Client: The target is a type-4 uracil-DNA glycosylase from Pseudomonadota: MQAMGIPVWMPKTPHPPTPSPSRGEGEQEVVLTTFTSLSPSLLPSPLEGEGLGERGSSSSCTTLSWQDLRSAVQSCTHCEISKARTHTVFGAGNQQAAWMVIGEAPGAEEDRQGEPFVGKAGQLLNNMLLAIGMPRETVYIANVLKCRPPNNRDPKPDEAAHCRGYLERQIALVNPALILVVGRIAAQNLLQTDAPLARLRGKEHRAPLSGIPVVVTYHPAYLLRQPADKRKAWQDLLFAREVFARHVPAP

The starting nanobody, numbered sequentially, is: QVQLVESGGGLAKPGGSLRLSCVATGTIYSFLWMGWYRQAPGKDRELVAEILDNGGIYYADSVKGRFTISRDDAKNAVYLQMSDLKSEDTAVYYCNIFPRVRGSGRRPTELYWGQGTRVTVSS

Predicted starting complex, target first:
Amino acid sequence: MQAMGIPVWMPKTPHPPTPSPSRGEGEQEVVLTTFTSLSPSLLPSPLEGEGLGERGSSSSCTTLSWQDLRSAVQSCTHCEISKARTHTVFGAGNQQAAWMVIGEAPGAEEDRQGEPFVGKAGQLLNNMLLAIGMPRETVYIANVLKCRPPNNRDPKPDEAAHCRGYLERQIALVNPALILVVGRIAAQNLLQTDAPLARLRGKEHRAPLSGIPVVVTYHPAYLLRQPADKRKAWQDLLFAREVFARHVPAP
Amino acid sequence: QVQLVESGGGLAKPGGSLRLSCVATGTIYSFLWMGWYRQAPGKDRELVAEILDNGGIYYADSVKGRFTISRDDAKNAVYLQMSDLKSEDTAVYYCNIFPRVRGSGRRPTELYWGQGTRVTVSS
Repeated sequence: MQAMGIPVWMPKTPHPPTPSPSRGEGEQEVVLTTFTSLSPSLLPSPLEGEGLGERGSSSSCTTLSWQDLRSAVQSCTHCEISKARTHTVFGAGNQQAAWMVIGEAPGAEEDRQGEPFVGKAGQLLNNMLLAIGMPRETVYIANVLKCRPPNNRDPKPDEAAHCRGYLERQIALVNPALILVVGRIAAQNLLQTDAPLARLRGKEHRAPLSGIPVVVTYHPAYLLRQPADKRKAWQDLLFAREVFARHVPAP
Repeated sequence: QVQLVESGGGLAKPGGSLRLSCVATGTIYSFLWMGWYRQAPGKDRELVAEILDNGGIYYADSVKGRFTISRDDAKNAVYLQMSDLKSEDTAVYYCNIFPRVRGSGRRPTELYWGQGTRVTVSS
């Protein structure tokens, strides 16, 4: 437990039981629950540009500037959860970041402030990032959903699908060398898979459209409830550092 | 823009010592981390030691108590003092840094590797 000098988030006690495949974070039981993804070949190019302003077309944002993308997210009312939100949560951090951190959706404090990961789970995320030498200000942080679902329920698949275009454009504009995805819902959305978290962790994946390396770990909110799994999350973060190192060209 | 110069490798006998040096040049503002990886023949590159900007230090289990990492911020340098060398320490050692860079760089932080310095431990 003494690697990397991680004083504030490492568990001091033996881990609680590993989440079972049937209990959510570790595995998904519904094989038919797949996110339908757009093929990369189906996204329109700027030359085909009649998609801007079309309702529900996430491909319409493929050419937006950062400023125009932020405005589009800020004013978006496409799904019903927009009626209950206080603020949209676009994302935060360095637009030229080497890492991008992707979560699932805003919680109560994020909705109130309009910023991602600013509640207690966000504080844990900050400590996790600091511990591996990636302080929050050096990364870009975003969620799949830009609006808080009522009562912090899990995002519905259609809600995640609608917001997907915004996230894909953010990934394109940031162009990170590594994506760290936290939690099952964000991982399944980004990777277009119904595989459970347990099968996604410990492996290098590729973002479907950009080909950027992806590493999956637990959501910080889960780790607040299950502190013993912070040891596994630490292993995932070290693995993310190794993946990052492998994909930077050697001289 | 950022360049690394590694030195200090060579041939050593078991139980011997070597000191690796890595000096970074460029428009570096500070370092988020600095460290050493190694790659033995036929194996993947592995983290050996690193030092974070907050003073945190990591050593791989295989080198704890034998290797010491240190930094000199005035020289933008990181060092690896290797003592009680063993044949399994034979590898190419790579300096690895993750700096904050100053000026008009495309990214304010980007990972850099040195070209490697060979360490051979044999009788």

Consultant: All structures and effects here are computed predictions, judged at the binding interface rather than measured.

Client: Are phenylalanine in place of Asn54 and tryptophan in place of Phe98 expected to increase the binder's affinity?

Consultant: No; a large decrease is expected, with no reliable pose. The binder's Asn54 only grazes target Leu130, while Phe98, in CDR3, rests against target Met134 and Phe244. Larger rings may crowd the interface, but either change could be responsible.

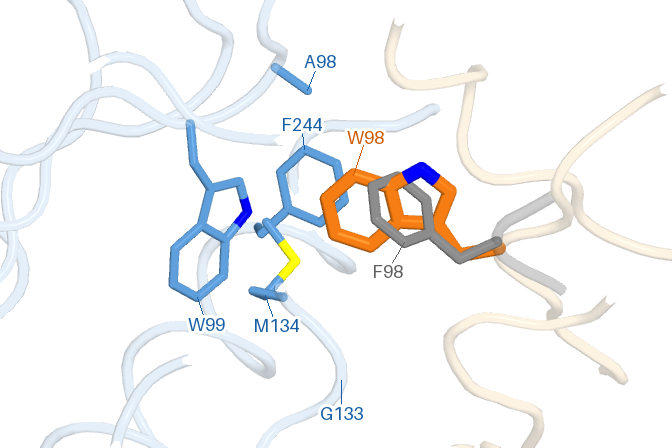
Tryptophan in place of Phe98 near target Met134 and Phe244, with the old side chain gray, the new orange and target residues blue. These views use one predicted model apiece and draw its polar contacts as dashes; a bond that most other predictions lack is treated as absent in the text.

Client: What would you expect from tyrosine in place of Leu32 and threonine in place of both Asn54 and Tyr58?

Consultant: Stronger binding, probably. In CDR1, Tyr32 keeps leucine's contacts with target Pro135 and Thr138 and adds Glu137, plausibly because its ring covers more surface. Thr54 still only brushes the target, and position 58 stays clear. The pose shifts, trading some contacts for others, including hydrogen bonds from binder Trp33 and Thr109 to the target backbone. All three changes enter the reference, with credit unassigned.

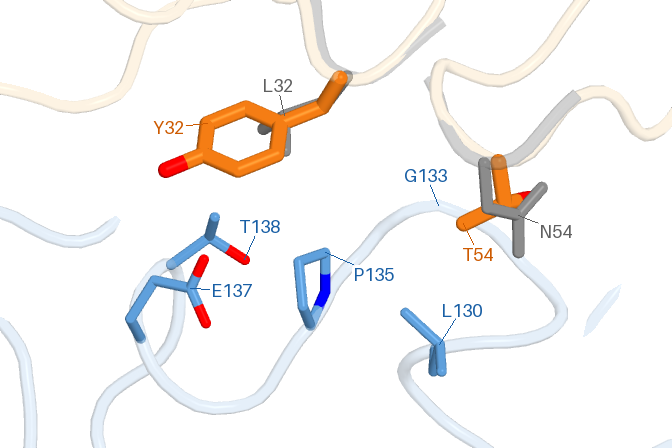
Tyrosine in place of Leu32 and threonine in place of Asn54, with target Leu130, Pro135, Glu137 and Thr138.

Client: Is a mutant with aspartate in place of Trp33, threonine in place of Pro108 and isoleucine in place of Leu111 a stronger binder than the reference?

Consultant: No, it is predicted to be far weaker, without a credible pose. The original residues all touch the target: Trp33 at Gly133 and Arg241, Pro108 at Gln96, and Leu111 at Phe244 and Val248. Aspartate might pair with arginine but cannot replace a broad ring, which is one possible cause.

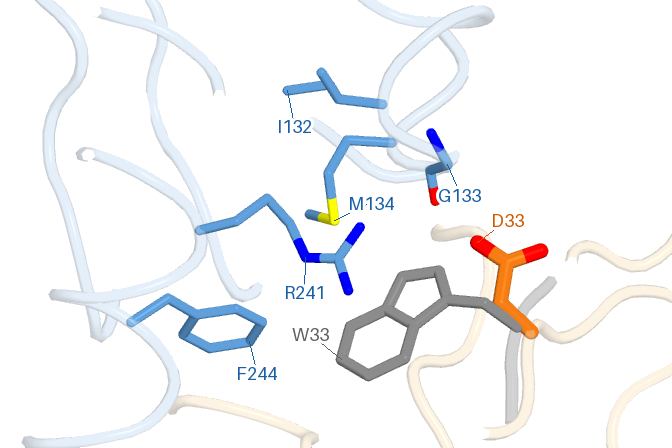
Aspartate in place of Trp33, laid onto the reference pose near target Gly133 and Arg241.

Client: Do aspartate in place of Arg106, tyrosine in place of Arg107 and tryptophan in place of Pro108 render the binder less effective?

Consultant: Yes, less effective, by prediction. Tyr107 sits more closely against target Asn94 than arginine does and hydrogen-bonds to target Glu137's backbone. Trp108 keeps the contact with target Gln96, which Asp106 lets go. However, the pose shifts, and binder Trp33 and Thr109 lose their bonds to the target backbone, perhaps outweighing the gains.

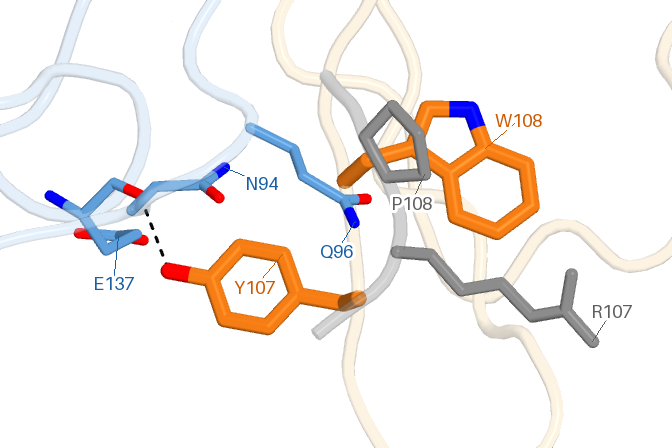
Tyrosine in place of Arg107 and tryptophan in place of Pro108, with target Asn94, Gln96 and Glu137.

Client: Give a verdict on asparagine in place of Tyr32, phenylalanine in place of Leu52 and glutamate in place of Leu111: tighter, looser or the same?

Consultant: Much looser in the model, with no dependable pose. Asparagine gives up Tyr32's broad contact, phenylalanine adds bulk where Leu52 skims the target around Gly133, and glutamate brings charge toward the target's nonpolar Phe244 and Val248. Any of these could be costly.

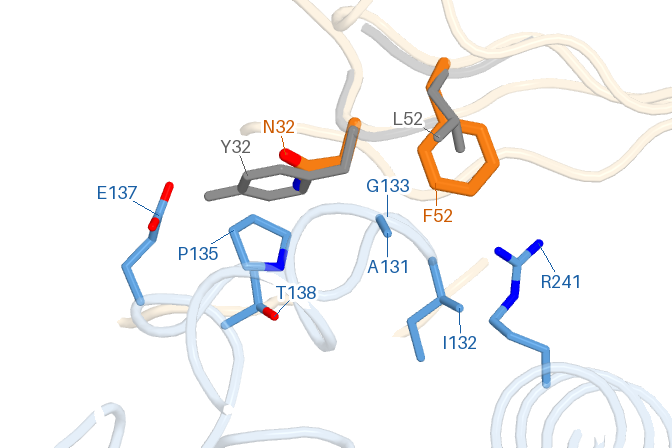
Asparagine in place of Tyr32 and phenylalanine in place of Leu52, laid onto the reference pose near target Gly133 and Pro135.

Client: Would tyrosine in place of Trp33 help or hurt the interaction?

Consultant: It is predicted to hurt badly, leaving no convincing pose. Tryptophan lies against target Gly133 and Arg241, and its ring NH can bond to Gly133's backbone. Tyrosine may be unable to reproduce that fit in this setting.

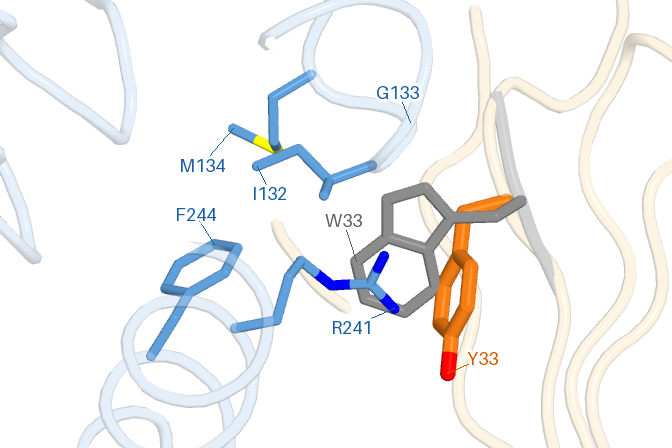
Tyrosine in place of Trp33, laid onto the reference pose near target Gly133 and Arg241.

Client: Is arginine in place of Glu110 expected to increase affinity?

Consultant: Yes, an increase is expected, and this becomes the reference. Neither residue touches the target consistently from this CDR3 position, so contacts don't explain the gain. The charge reversal might act at a distance or through loop shape.

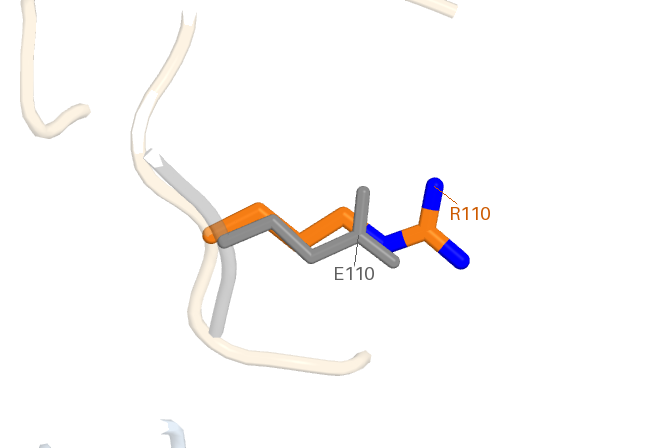
Arginine in place of Glu110, with no target residue near enough to draw.

Client: With Arg110 present, what would you expect from tyrosine in place of Trp33?

Consultant: Much weaker binding, likely, again without a trustworthy pose. Trp33 still bonds to target Gly133 and leans on Arg241, and Arg110 evidently doesn't compensate for replacing it.

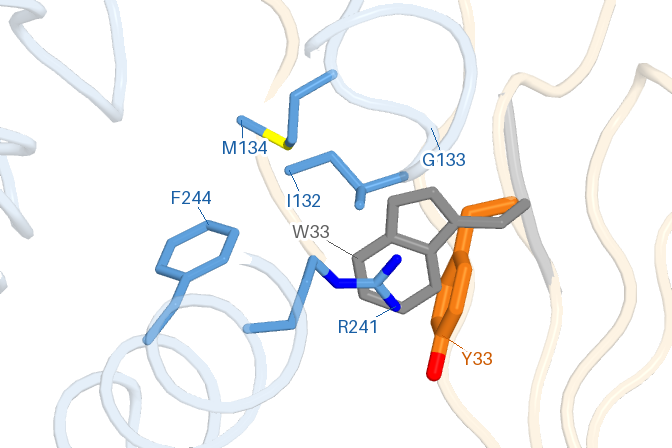
Tyrosine in place of Trp33, laid onto the Arg110 reference's pose near target Gly133 and Arg241.

Client: Is a mutant with glutamate in place of Arg102 a stronger binder?

Consultant: No, weaker, as predicted. Neither residue makes lasting target contact, and binder Phe98 even gains a contact with target Ala98, so the contacts offer no explanation. Charge at this CDR3 position may matter indirectly.

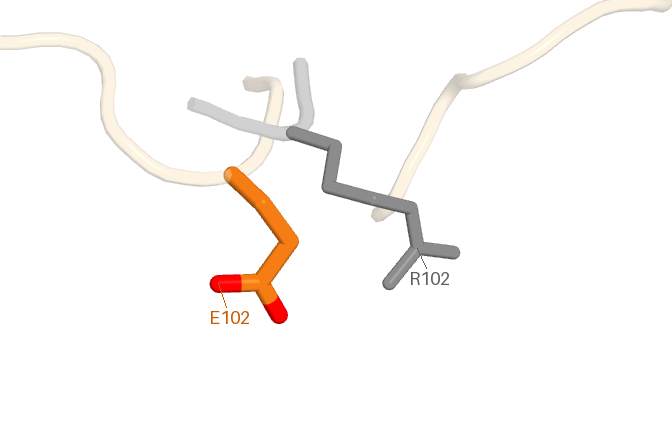
Glutamate in place of Arg102, with no target residue near enough to draw.

Client: Do tyrosine in place of Trp33, alanine in place of Pro99 and threonine in place of Arg107 render the binder less effective?

Consultant: No, it is modelled as more effective, and all three enter the reference. Tyr33 still lies against target Gly133 and Arg241, but hydrogen-bonds to Arg241 instead of Gly133. Position 99 stays off the target. As the pose shifts, the binder's backbone bond to target Asn94 passes from position 107 to Arg106, Thr109 loses its bonds, and Arg110 bonds to target Gln96's backbone. Since tyrosine alone fares badly, one or both CDR3 changes seem to accommodate it, perhaps by relaxing the loop.

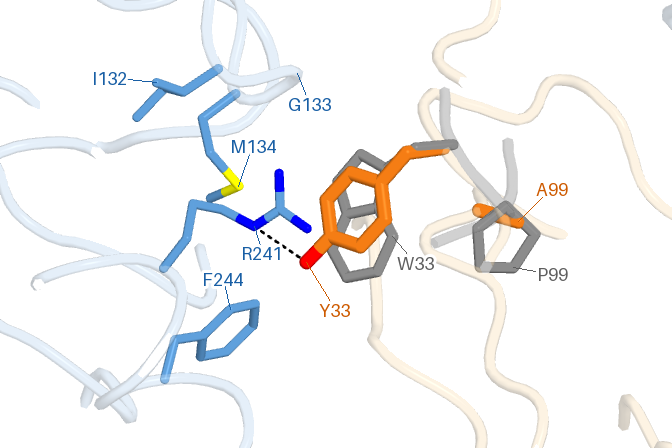
Tyrosine in place of Trp33 and alanine in place of Pro99 near target Gly133 and Arg241, with the old binder laid onto the new pose.

Client: What is your verdict on isoleucine in place of Phe31, arginine in place of Tyr32 and proline in place of Leu52?

Consultant: Far looser predicted binding, with no well-defined pose. Phe31 and Leu52 touch the target only lightly, whereas Tyr32 covers target Pro135, Glu137 and Thr138. Losing that ring may matter, or proline may distort the CDR2 backbone.

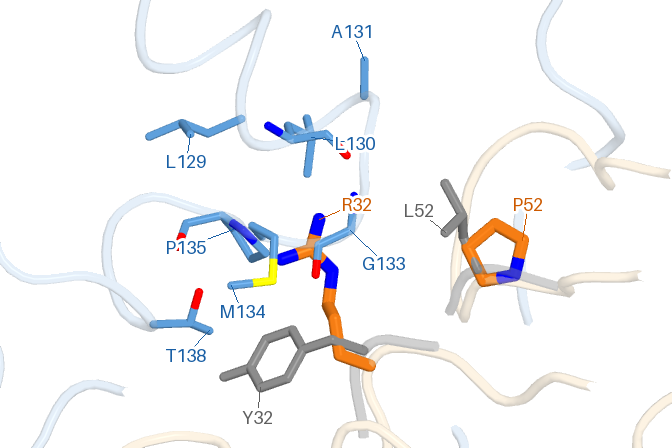
Arginine in place of Tyr32 and proline in place of Leu52, laid onto the reference pose near target Gly133, Pro135 and Thr138.

Client: Would arginine in place of Ser30 and glutamate in place of Gly103 help or hurt?

Consultant: They are expected to help, and both join the reference. In CDR1, Ser30 touches target Arg23, whereas Arg30 forms a salt bridge with target Glu137. Position 103 stays off the target. The pose shifts, returning the bond with target Asn94 to binder position 107. The charge pair is a plausible cause, though it isn't isolated.

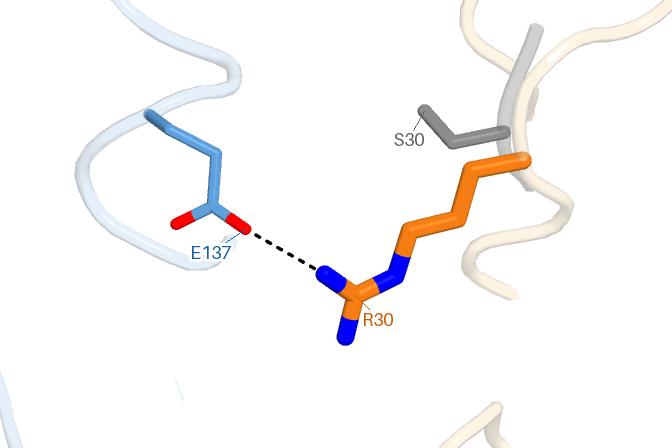
Arginine in place of Ser30 beside target Glu137, with the old binder laid onto the new pose.

Client: Are glycine in place of Arg30, glutamine in place of Leu52 and serine in place of Pro108 expected to increase affinity?

Consultant: No; a large decrease is expected. Gln52 gains a hydrogen bond to target Ala131's backbone, but Gly30 forfeits the salt bridge. Ser108 only grazes target Gln96, and the backbone bond between Gln96 and binder Thr109, present again in the reference, disappears. These losses probably dominate.

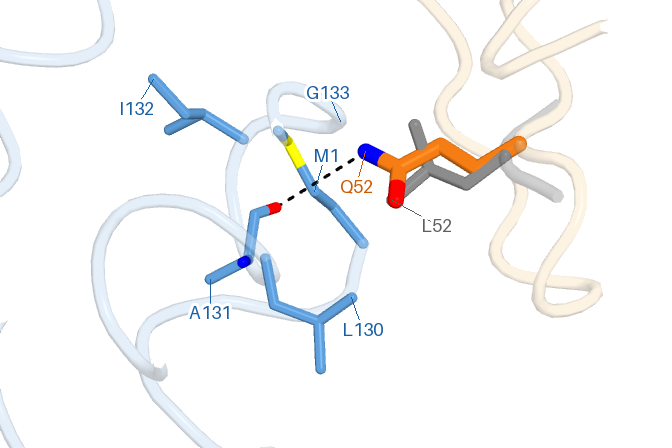
Glutamine in place of Leu52, near target Ala131 and Gly133.

Client: What would you expect from phenylalanine in place of Tyr33?

Consultant: Expect roughly unchanged binding, so Tyr33 stays. Phenylalanine loses the hydrogen bond to target Arg241 but still lies against it and Gly133, suggesting that the ring matters more than the hydroxyl.

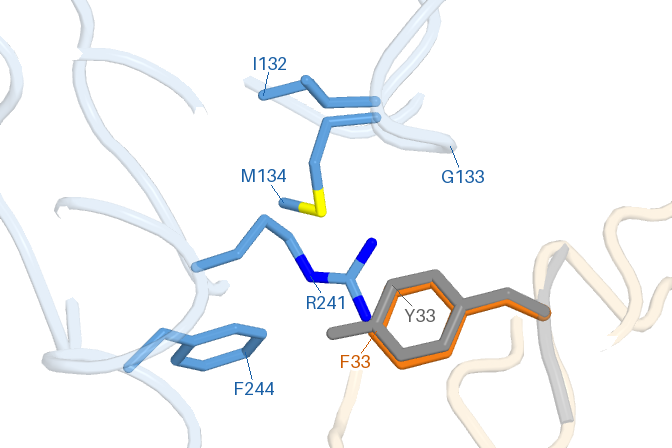
Phenylalanine in place of Tyr33, near target Gly133 and Arg241.

Client: Which design is best overall, and what does this target want?

Consultant: The reference carrying Arg30 and Glu103 has a confidently modelled interface and is predicted to bind far better than the start: QVQLVESGGGLAKPGGSLRLSCVATGTIYRFYYMGWYRQAPGKDRELVAEILDTGGITYADSVKGRFTISRDDAKNAVYLQMSDLKSEDTAVYYCNIFARVRESGRTPTRLYWGQGTRVTVSS

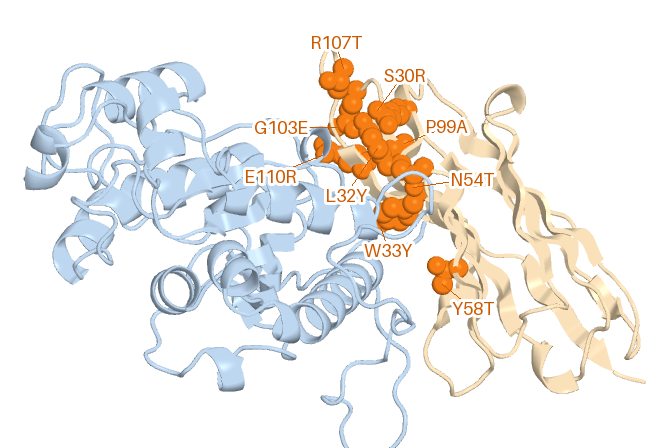
The final complex, target pale blue and binder pale orange, with side chains that differ from the start as orange spheres.

Consultant: The predictions favor aromatic rings at binder position 32, over target Pro135, and at 33, against target Gly133 and Arg241. Tyrosine or phenylalanine suits 33 in designs carrying Ala99 and Thr107. Opposite charges flank these rings: binder Arg30 meets target Glu137, and binder Glu50, never varied, meets target Arg241.

The target's nonpolar Met134, Phe244 and Val248 are covered by the binder's Phe98, Leu111 and framework Trp113. Binder residues 106 to 110 grip the target loop around Asn94 and Gln96, largely through hydrogen bonds involving backbone atoms, with arginine favored over glutamate at 110.

The predictions argue against glutamate at binder position 102 and against tyrosine at 33 without its CDR3 companions. Replacing Tyr32, Leu52, Phe98, Pro108 or Leu111 also looks risky, though that evidence comes only from combined changes.